Tuning a nanobody against histone H1

The target is histone H1, or possibly one domain of it. Its site is a helical surface where charged side chains lie beside small nonpolar patches. All structures and binding effects described here are computed rather than measured.

Target sequence: MSNPVTEKWTEIKTLIESIDLDIHKNAAGNASAGIRARKGLRLLKAQAAELVKITVELDKQKKLSR

Starting nanobody: EVQLVESGGGLVQPGGSLRLSCAASGFTFSTNDMYWVRQAPGKGLEWVSEIEFDGSTKKYPQSVRGRFTISRDNAKNTLYLQMNSLRPEDTAVYYCAKLKVLGIHPIKNLDELVRGQGTLVTVSS

Backbone model:
């Protein structure tokens, strides 16, 4: 059974790889890639905030299950 | 486990309105783009609407534009579809859906989606 912290972290790493591809395409002049990269960056911000919450919730569950 | 539970379907006369809801659980709703798709009797799936994870962009095909409005409440993990000016051709099972795999690409086919059980909308005089 996967840990929710590492599961989310894996999702974030995959997202970063997609953003990276589109960043390089945008820098080379592809405007459509810029649109996708900006969406990806907004999503990355949201995913990072969610991972913070997951780590806090995991810490709470460990304290409560003693 | 991902769960998507649609509700709000029913029988309505042409010109009427319905509001569909979808309760989401088992995944982080606020980081997932959400979709409505429908299947008319004897037909394949048809994309009906899309809303980005933060509500910033909403998309519709021509067949429903101006009549249907997608919305979401990320605090309640709920997706909505307001359907106005309903027509007999809108009769279908309506499904709430999300991508199987997180991504930033435009959806290319409906196999990329996980759907709920659906809610039946019947538009008949």
């Amino acid at each position: 059974m996967s840990n929710p912290v590492t599961e989310k972290w894996t999702e974030i790493k995959t997202l970063i790889e997609s953003i990276d591809l589109d960043i390089h395409k945008n820098a080379a002049g592809n405007a459509s890639a810029g649109i996708r990269a900006r969406k990806g960056l907004r999503l990355l911000k949201a995913q990072a905030a969610e991972l913070v919450k997951i780590t806090v919730e995991l810490d709470k569950q460990k304290k409560l299950s003693r | 486990e991902v769960q998507l539970v649609e509700s709000g379907g029913g029988l309505v006369q042409p010109g009427g309105s319905l509001r569909l809801s979808c309760a989401a659980s088992g995944f982080t709703f606020s980081t997932n783009d959400m979709y409505w798709v429908r299947q008319a009797p004897g037909k394949g799936l048809e994309w009906v609407s899309e809303i980005e994870f933060d509500g910033s962009t909403k998309k519709y095909p021509q067949s429903v534009r101006g009549r249907f409005t997608i919305s979401r409440d990320n605090a309640k993990n709920t997706l909505y579809l307001q359907m106005n000016s309903l027509r007999p051709e809108d009769t279908a099972v309506y499904y709430c859906a999300k991508l199987k795999v997180l991504g930033i690409h435009p959806i290319k086919n409906l196999d990329e989606l996980v759907r709920g059980q659906g809610t039946l909308v019947t538009v008949s005089s």

Numbering runs sequentially along each chain, not by an antibody scheme. Mutations are always in the binder, and each mutant is compared with the working design, the best one so far.

The first mutant combines F53P and L102Q. F53, in the CDR2 loop, rests on target R42, L43 and A46, while L102 in CDR3 touches target L43. Applied to the starting design, the pair is predicted to be binding-neutral and is not kept. Proline still covers target L43 and A46, and glutamine reaches L43, but target R42 loses its contacts with binder positions 53, 54 and 56. The surviving nonpolar packing may be enough to compensate.

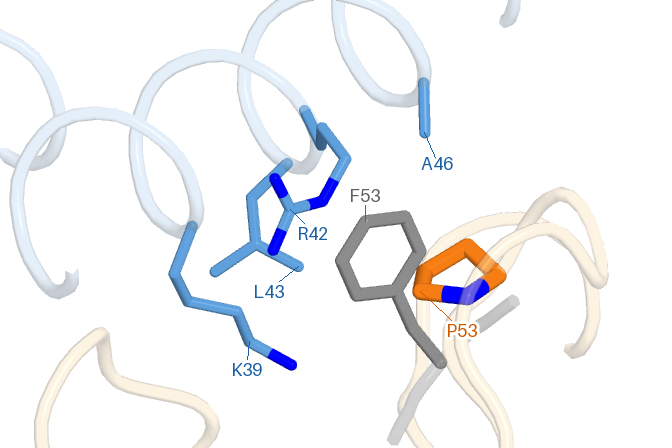
F53P beside target K39, R42, L43 and A46, with the old side chain gray, the new one orange and target residues blue. Throughout, dashed lines are the polar contacts of just the one model drawn; only those that persist from model to model count as bonds in the text.

Next, F53R is paired with P106A, at a CDR3 proline that grazes target R36. Carrying both, the binder is expected to attach less firmly. No reliable pose emerges, but arginine would plausibly be repelled by target R42.

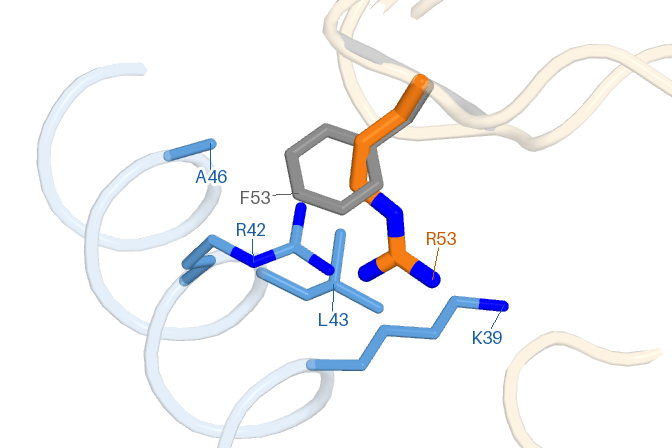
F53R laid onto the earlier design's pose, near target K39, R42, L43 and A46.

T31M and D54Y alter a CDR1 threonine lying against target L43, A46 and Q47, and a CDR2 aspartate salt-bridged to target R42. This mutant is predicted to be the weaker binder. Its contacts are uncertain, and either added bulk or the lost charge could be responsible.

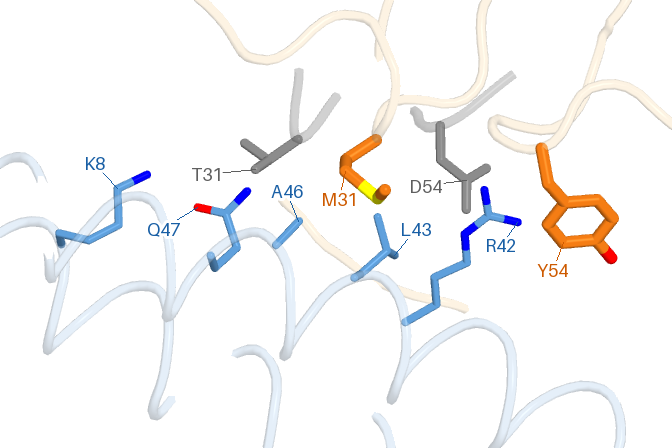
T31M and D54Y near target R42, L43, A46 and Q47.

T31S trims the same threonine, while D33E lengthens a CDR1 aspartate that forms a salt bridge with target K39. The computed result is impaired binding, with no dependable structure. Both changes are conservative, which suggests that a methyl group at 31 or the reach of the acid at 33 matters.

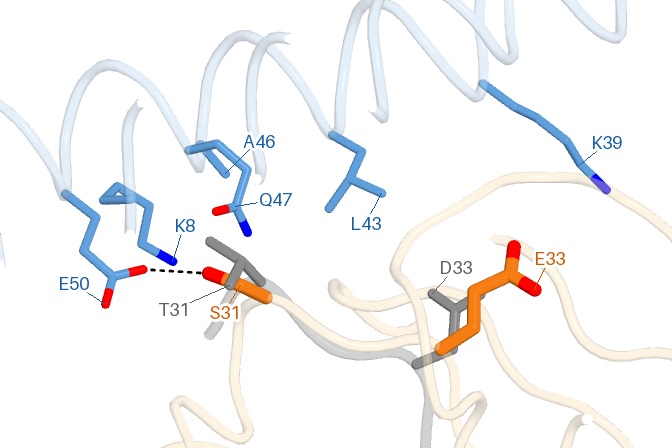
T31S and D33E near target K39, L43, A46 and Q47.

I104Y replaces a CDR3 isoleucine that touches target S18, I19 and R36. It makes the nanobody a better predicted binder, and this mutant becomes the working design. Tyrosine keeps those contacts, extends to target L15, D22, K39 and G40, and hydrogen-bonds to D22 and the backbone of S18 and I19. Among other shifts, binder H105 gains a hydrogen bond to target D22, and binder T28 to target E50. A broad ring with a polar tip seems well suited to this mixed surface.

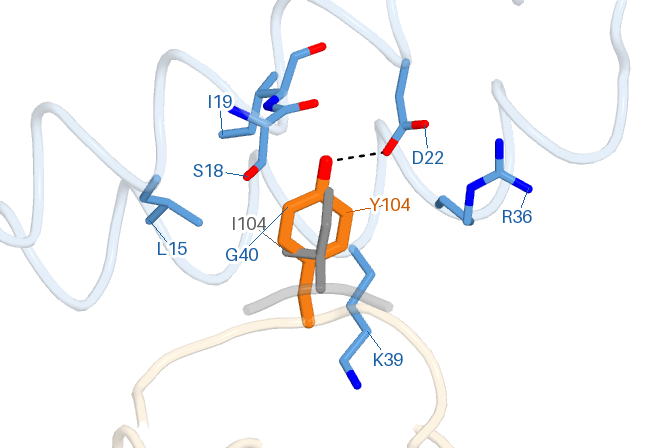
I104Y among target L15, S18, I19, D22, R36, K39 and G40.

F53R now comes alone, removing a ring that currently lies on target R42 and L43. Introduce it and modelled binding declines sharply. The pose is unresolved, but this time the loss belongs to arginine, probably because it trades a nonpolar ring for a positive charge beside target R42.

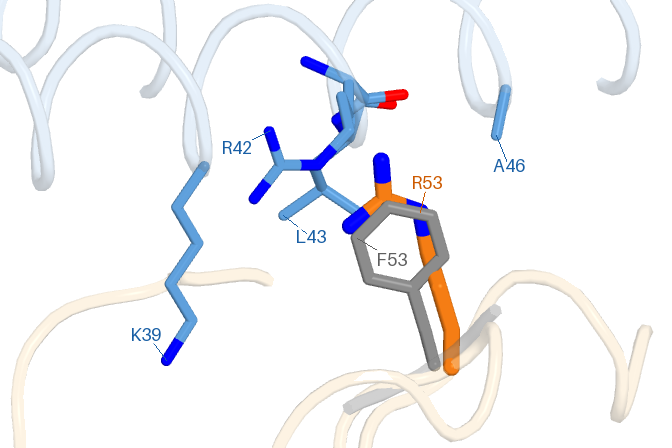
F53R near target K39, R42, L43 and A46.

The next mutant carries T31V and S56H. At this stage T31 touches target A46 and hydrogen-bonds to Q47, while S56 in CDR2 hydrogen-bonds to target R42. The pair is predicted to favor binding and joins the working design. Valine packs against target A46 and Q47, and histidine against R42. Better packing may outweigh the lost hydrogen bonds, including that from binder T28 to target E50, and the departure of binder L102 from target L43 and Q47. Neither mutation can be credited alone.

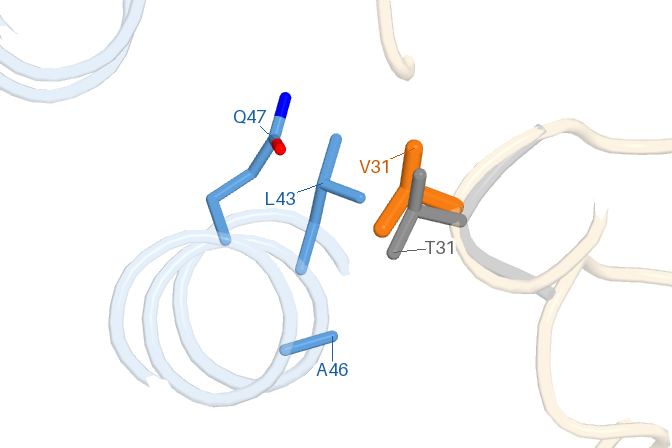
T31V beside target L43, A46 and Q47.

S30T in CDR1 and L99S in CDR3 change residues with no lasting hold on the target. With them, the binder is expected to attach more firmly, and both are carried forward. T30 only brushes target E50, and S99 makes no consistent contact. Elsewhere, binder V31 gains target L43 and binder L102 gains target E11, while binder H105 leaves target R36. The mutated residues' own contacts do not explain the gain, which may come from resettled loops.

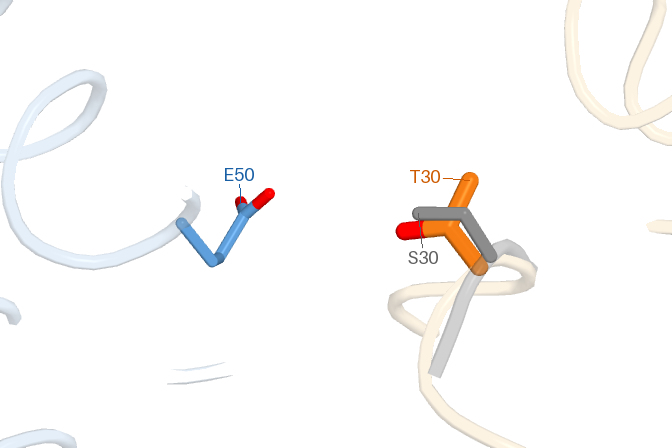
S30T near target E50.

D33Q and E52Y remove acids that form salt bridges, D33 with target K39 and E52, in CDR2, with both K39 and R42. Versus the working design, this is predicted to be a far weaker binder. It cannot be placed reliably, but leaving target K39 without its acidic partners is a likely cause.

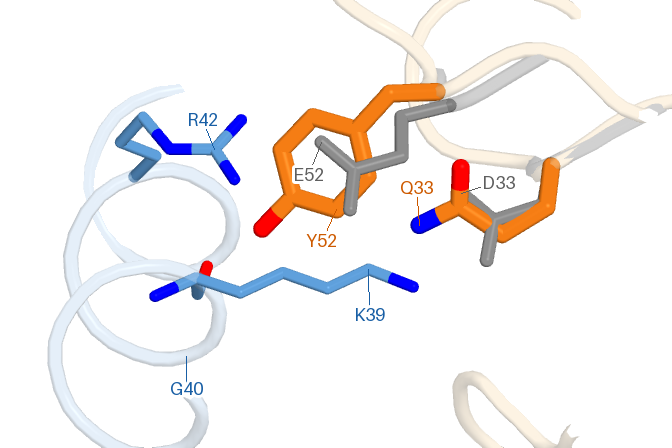
E52Y and D33Q laid onto the earlier design's pose, near target K39, G40 and R42.

T30S restores serine where threonine brushes target E50, and D33T replaces the aspartate facing target K39. What follows is a severe impairment of computed binding. No trustworthy pose results, though the missing salt bridge is the more obvious suspect.

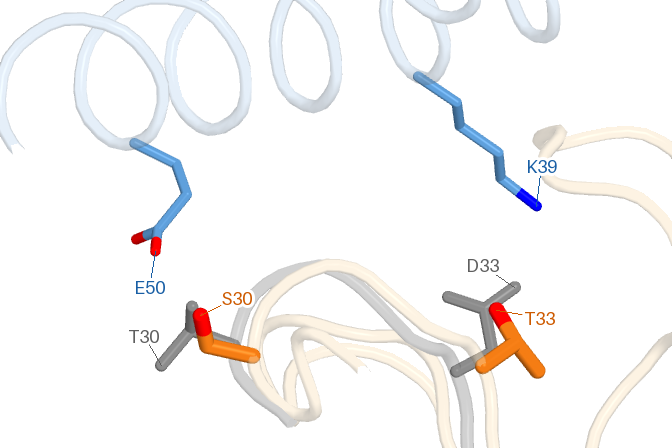
D33T and T30S near target K39 and E50.

F53M swaps the ring on target R42, L43 and A46 for a flexible chain, and G103I enlarges a CDR3 glycine that skims target L43. Together they make a much poorer predicted binder, with no clear pose. Methionine may pack less neatly than a rigid ring, or isoleucine may distort the loop beside binder Y104.

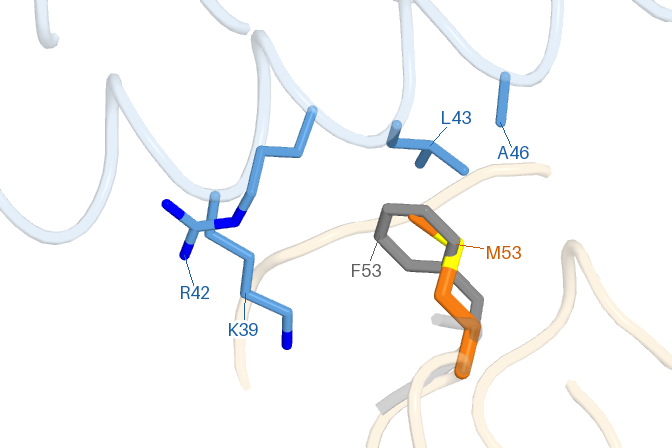
F53M near target K39, R42, L43 and A46.

D33N neutralizes a partner of target K39, while F53G removes the side chain covering target R42, L43 and A46. Introduce both and expected binding falls steeply. The new contacts are unknown, but charge pairing and nonpolar packing are presumably lost together.

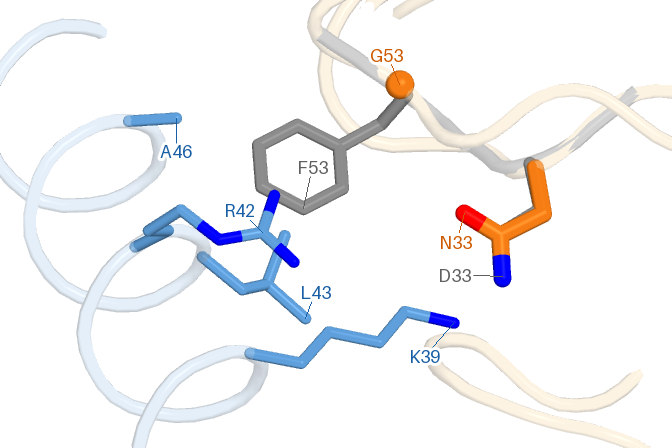
F53G and D33N laid onto the earlier design's pose, near target K39, R42, L43 and A46.

F53Y adds only a hydroxyl to the ring on that same patch. Applied to the working design, it strongly disfavors predicted binding and leaves no credible pose. Perhaps the snug site offers the hydroxyl neither room nor a partner, unlike the surface around binder position 104.

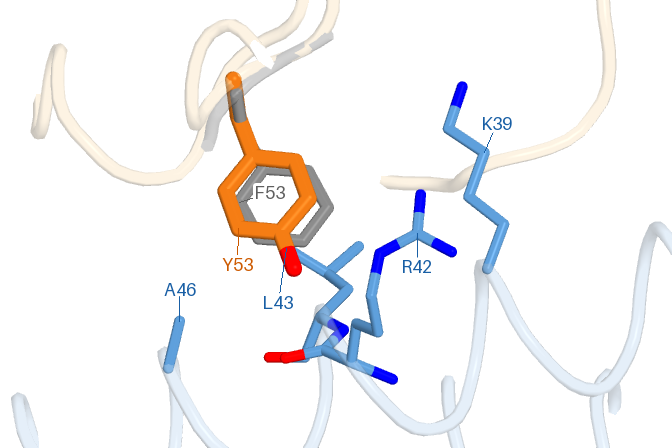
F53Y near target K39, R42, L43 and A46.

F53W enlarges that ring, and H105K replaces a CDR3 histidine hydrogen-bonded to target D22. Carrying the pair, the binder is predicted to attach far less firmly. Its placement is uncertain. Tryptophan may be too large, and lysine, although it could pair with target D22, brings a positive charge near target R36.

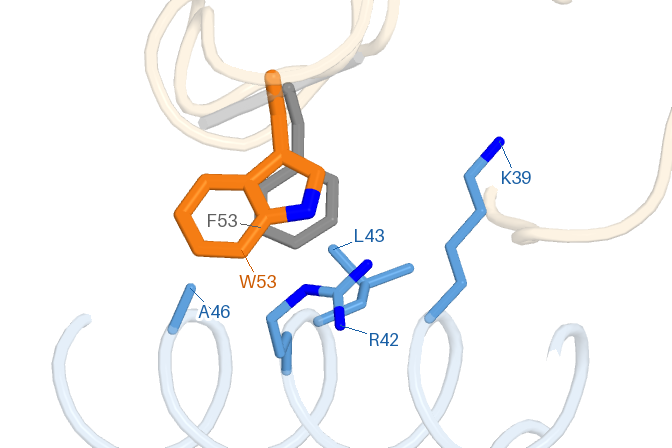
F53W near target K39, R42, L43 and A46.

T28I changes a CDR1 threonine resting on target E50, and H105F removes the histidine's hydrogen bond to target D22. This mutant is modelled as an about equally good binder, so the working design stays. Isoleucine still touches target E50, phenylalanine lies against target S18 and R36, and binder T30 gains a hydrogen bond to E50. The new contacts appear to offset the lost bond.

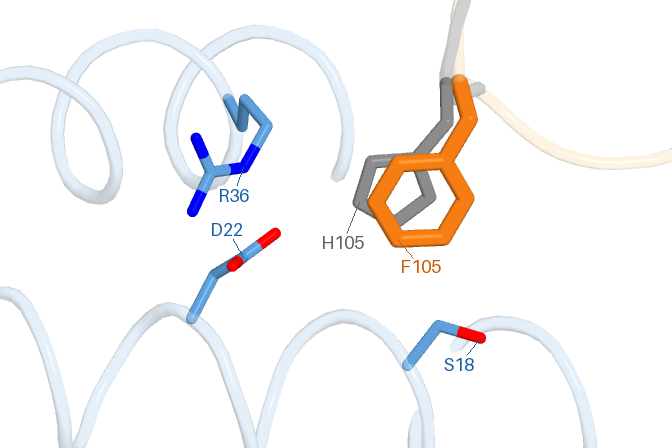
H105F beside target S18, D22 and R36.

D33T returns with Y104L, altering both the bridge to target K39 and the tyrosine bonded to target S18, D22 and K39. The predicted consequence is heavily impaired binding, without a settled pose. Leucine lacks tyrosine's ring and hydroxyl, but its effect cannot be separated from that of the missing acid.

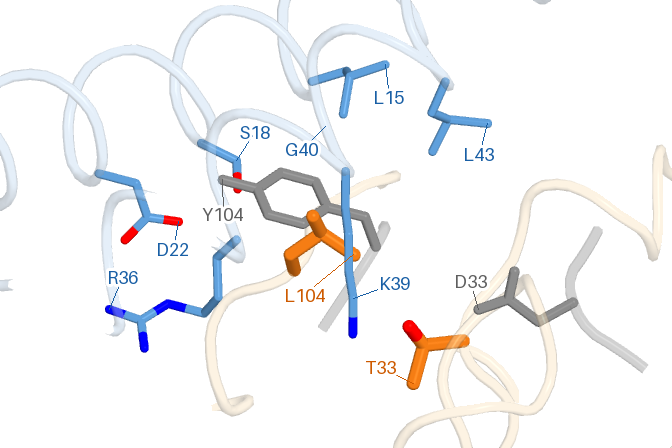
Y104L and D33T near target L15, S18, D22, R36 and K39.

D33N, again facing target K39, is combined with L102F, at a leucine now touching target E11. Relative to the working design, they make a far poorer predicted binder whose contacts cannot be assigned. The larger ring may contribute, but every mutant that changes D33 fares worse, which points toward the aspartate.

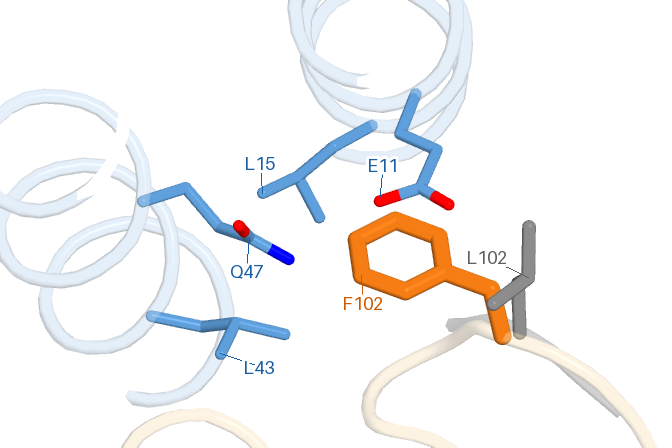
L102F near target E11, L15, L43 and Q47.

The best design overall carries S30T, T31V, S56H, L99S and I104Y. It is predicted to bind far better than the starting nanobody, with moderate confidence in the modelled interface.

Final sequence: EVQLVESGGGLVQPGGSLRLSCAASGFTFTVNDMYWVRQAPGKGLEWVSEIEFDGHTKKYPQSVRGRFTISRDNAKNTLYLQMNSLRPEDTAVYYCAKSKVLGYHPIKNLDELVRGQGTLVTVSS

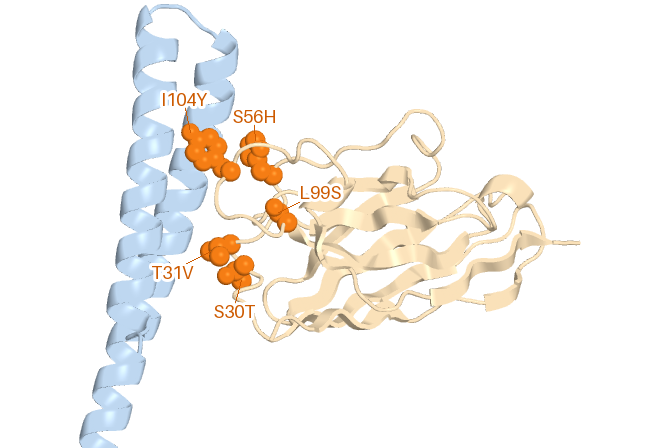
The final complex, with the target pale blue, the binder pale orange and side chains that differ from the start as orange spheres.

Against this target, the predictions favor acids at binder positions 33, 52 and 54, facing target K39 and R42. Aspartate at 33 looks especially valuable, although it is never changed alone. They favor phenylalanine at 53, over target L43 and A46, where proline is the only replacement tolerated, and that in a paired mutant. The clearest single gain is tyrosine at 104, which combines broad packing with hydrogen bonds around target S18 and D22. Valine at 31 with histidine at 56, and threonine at 30 with serine at 99, help as pairs, while 28 and 105 together accept nonpolar replacements. The predictions argue against removing the acids around target K39, and against putting positive charge, a hydroxyl or extra bulk at binder position 53.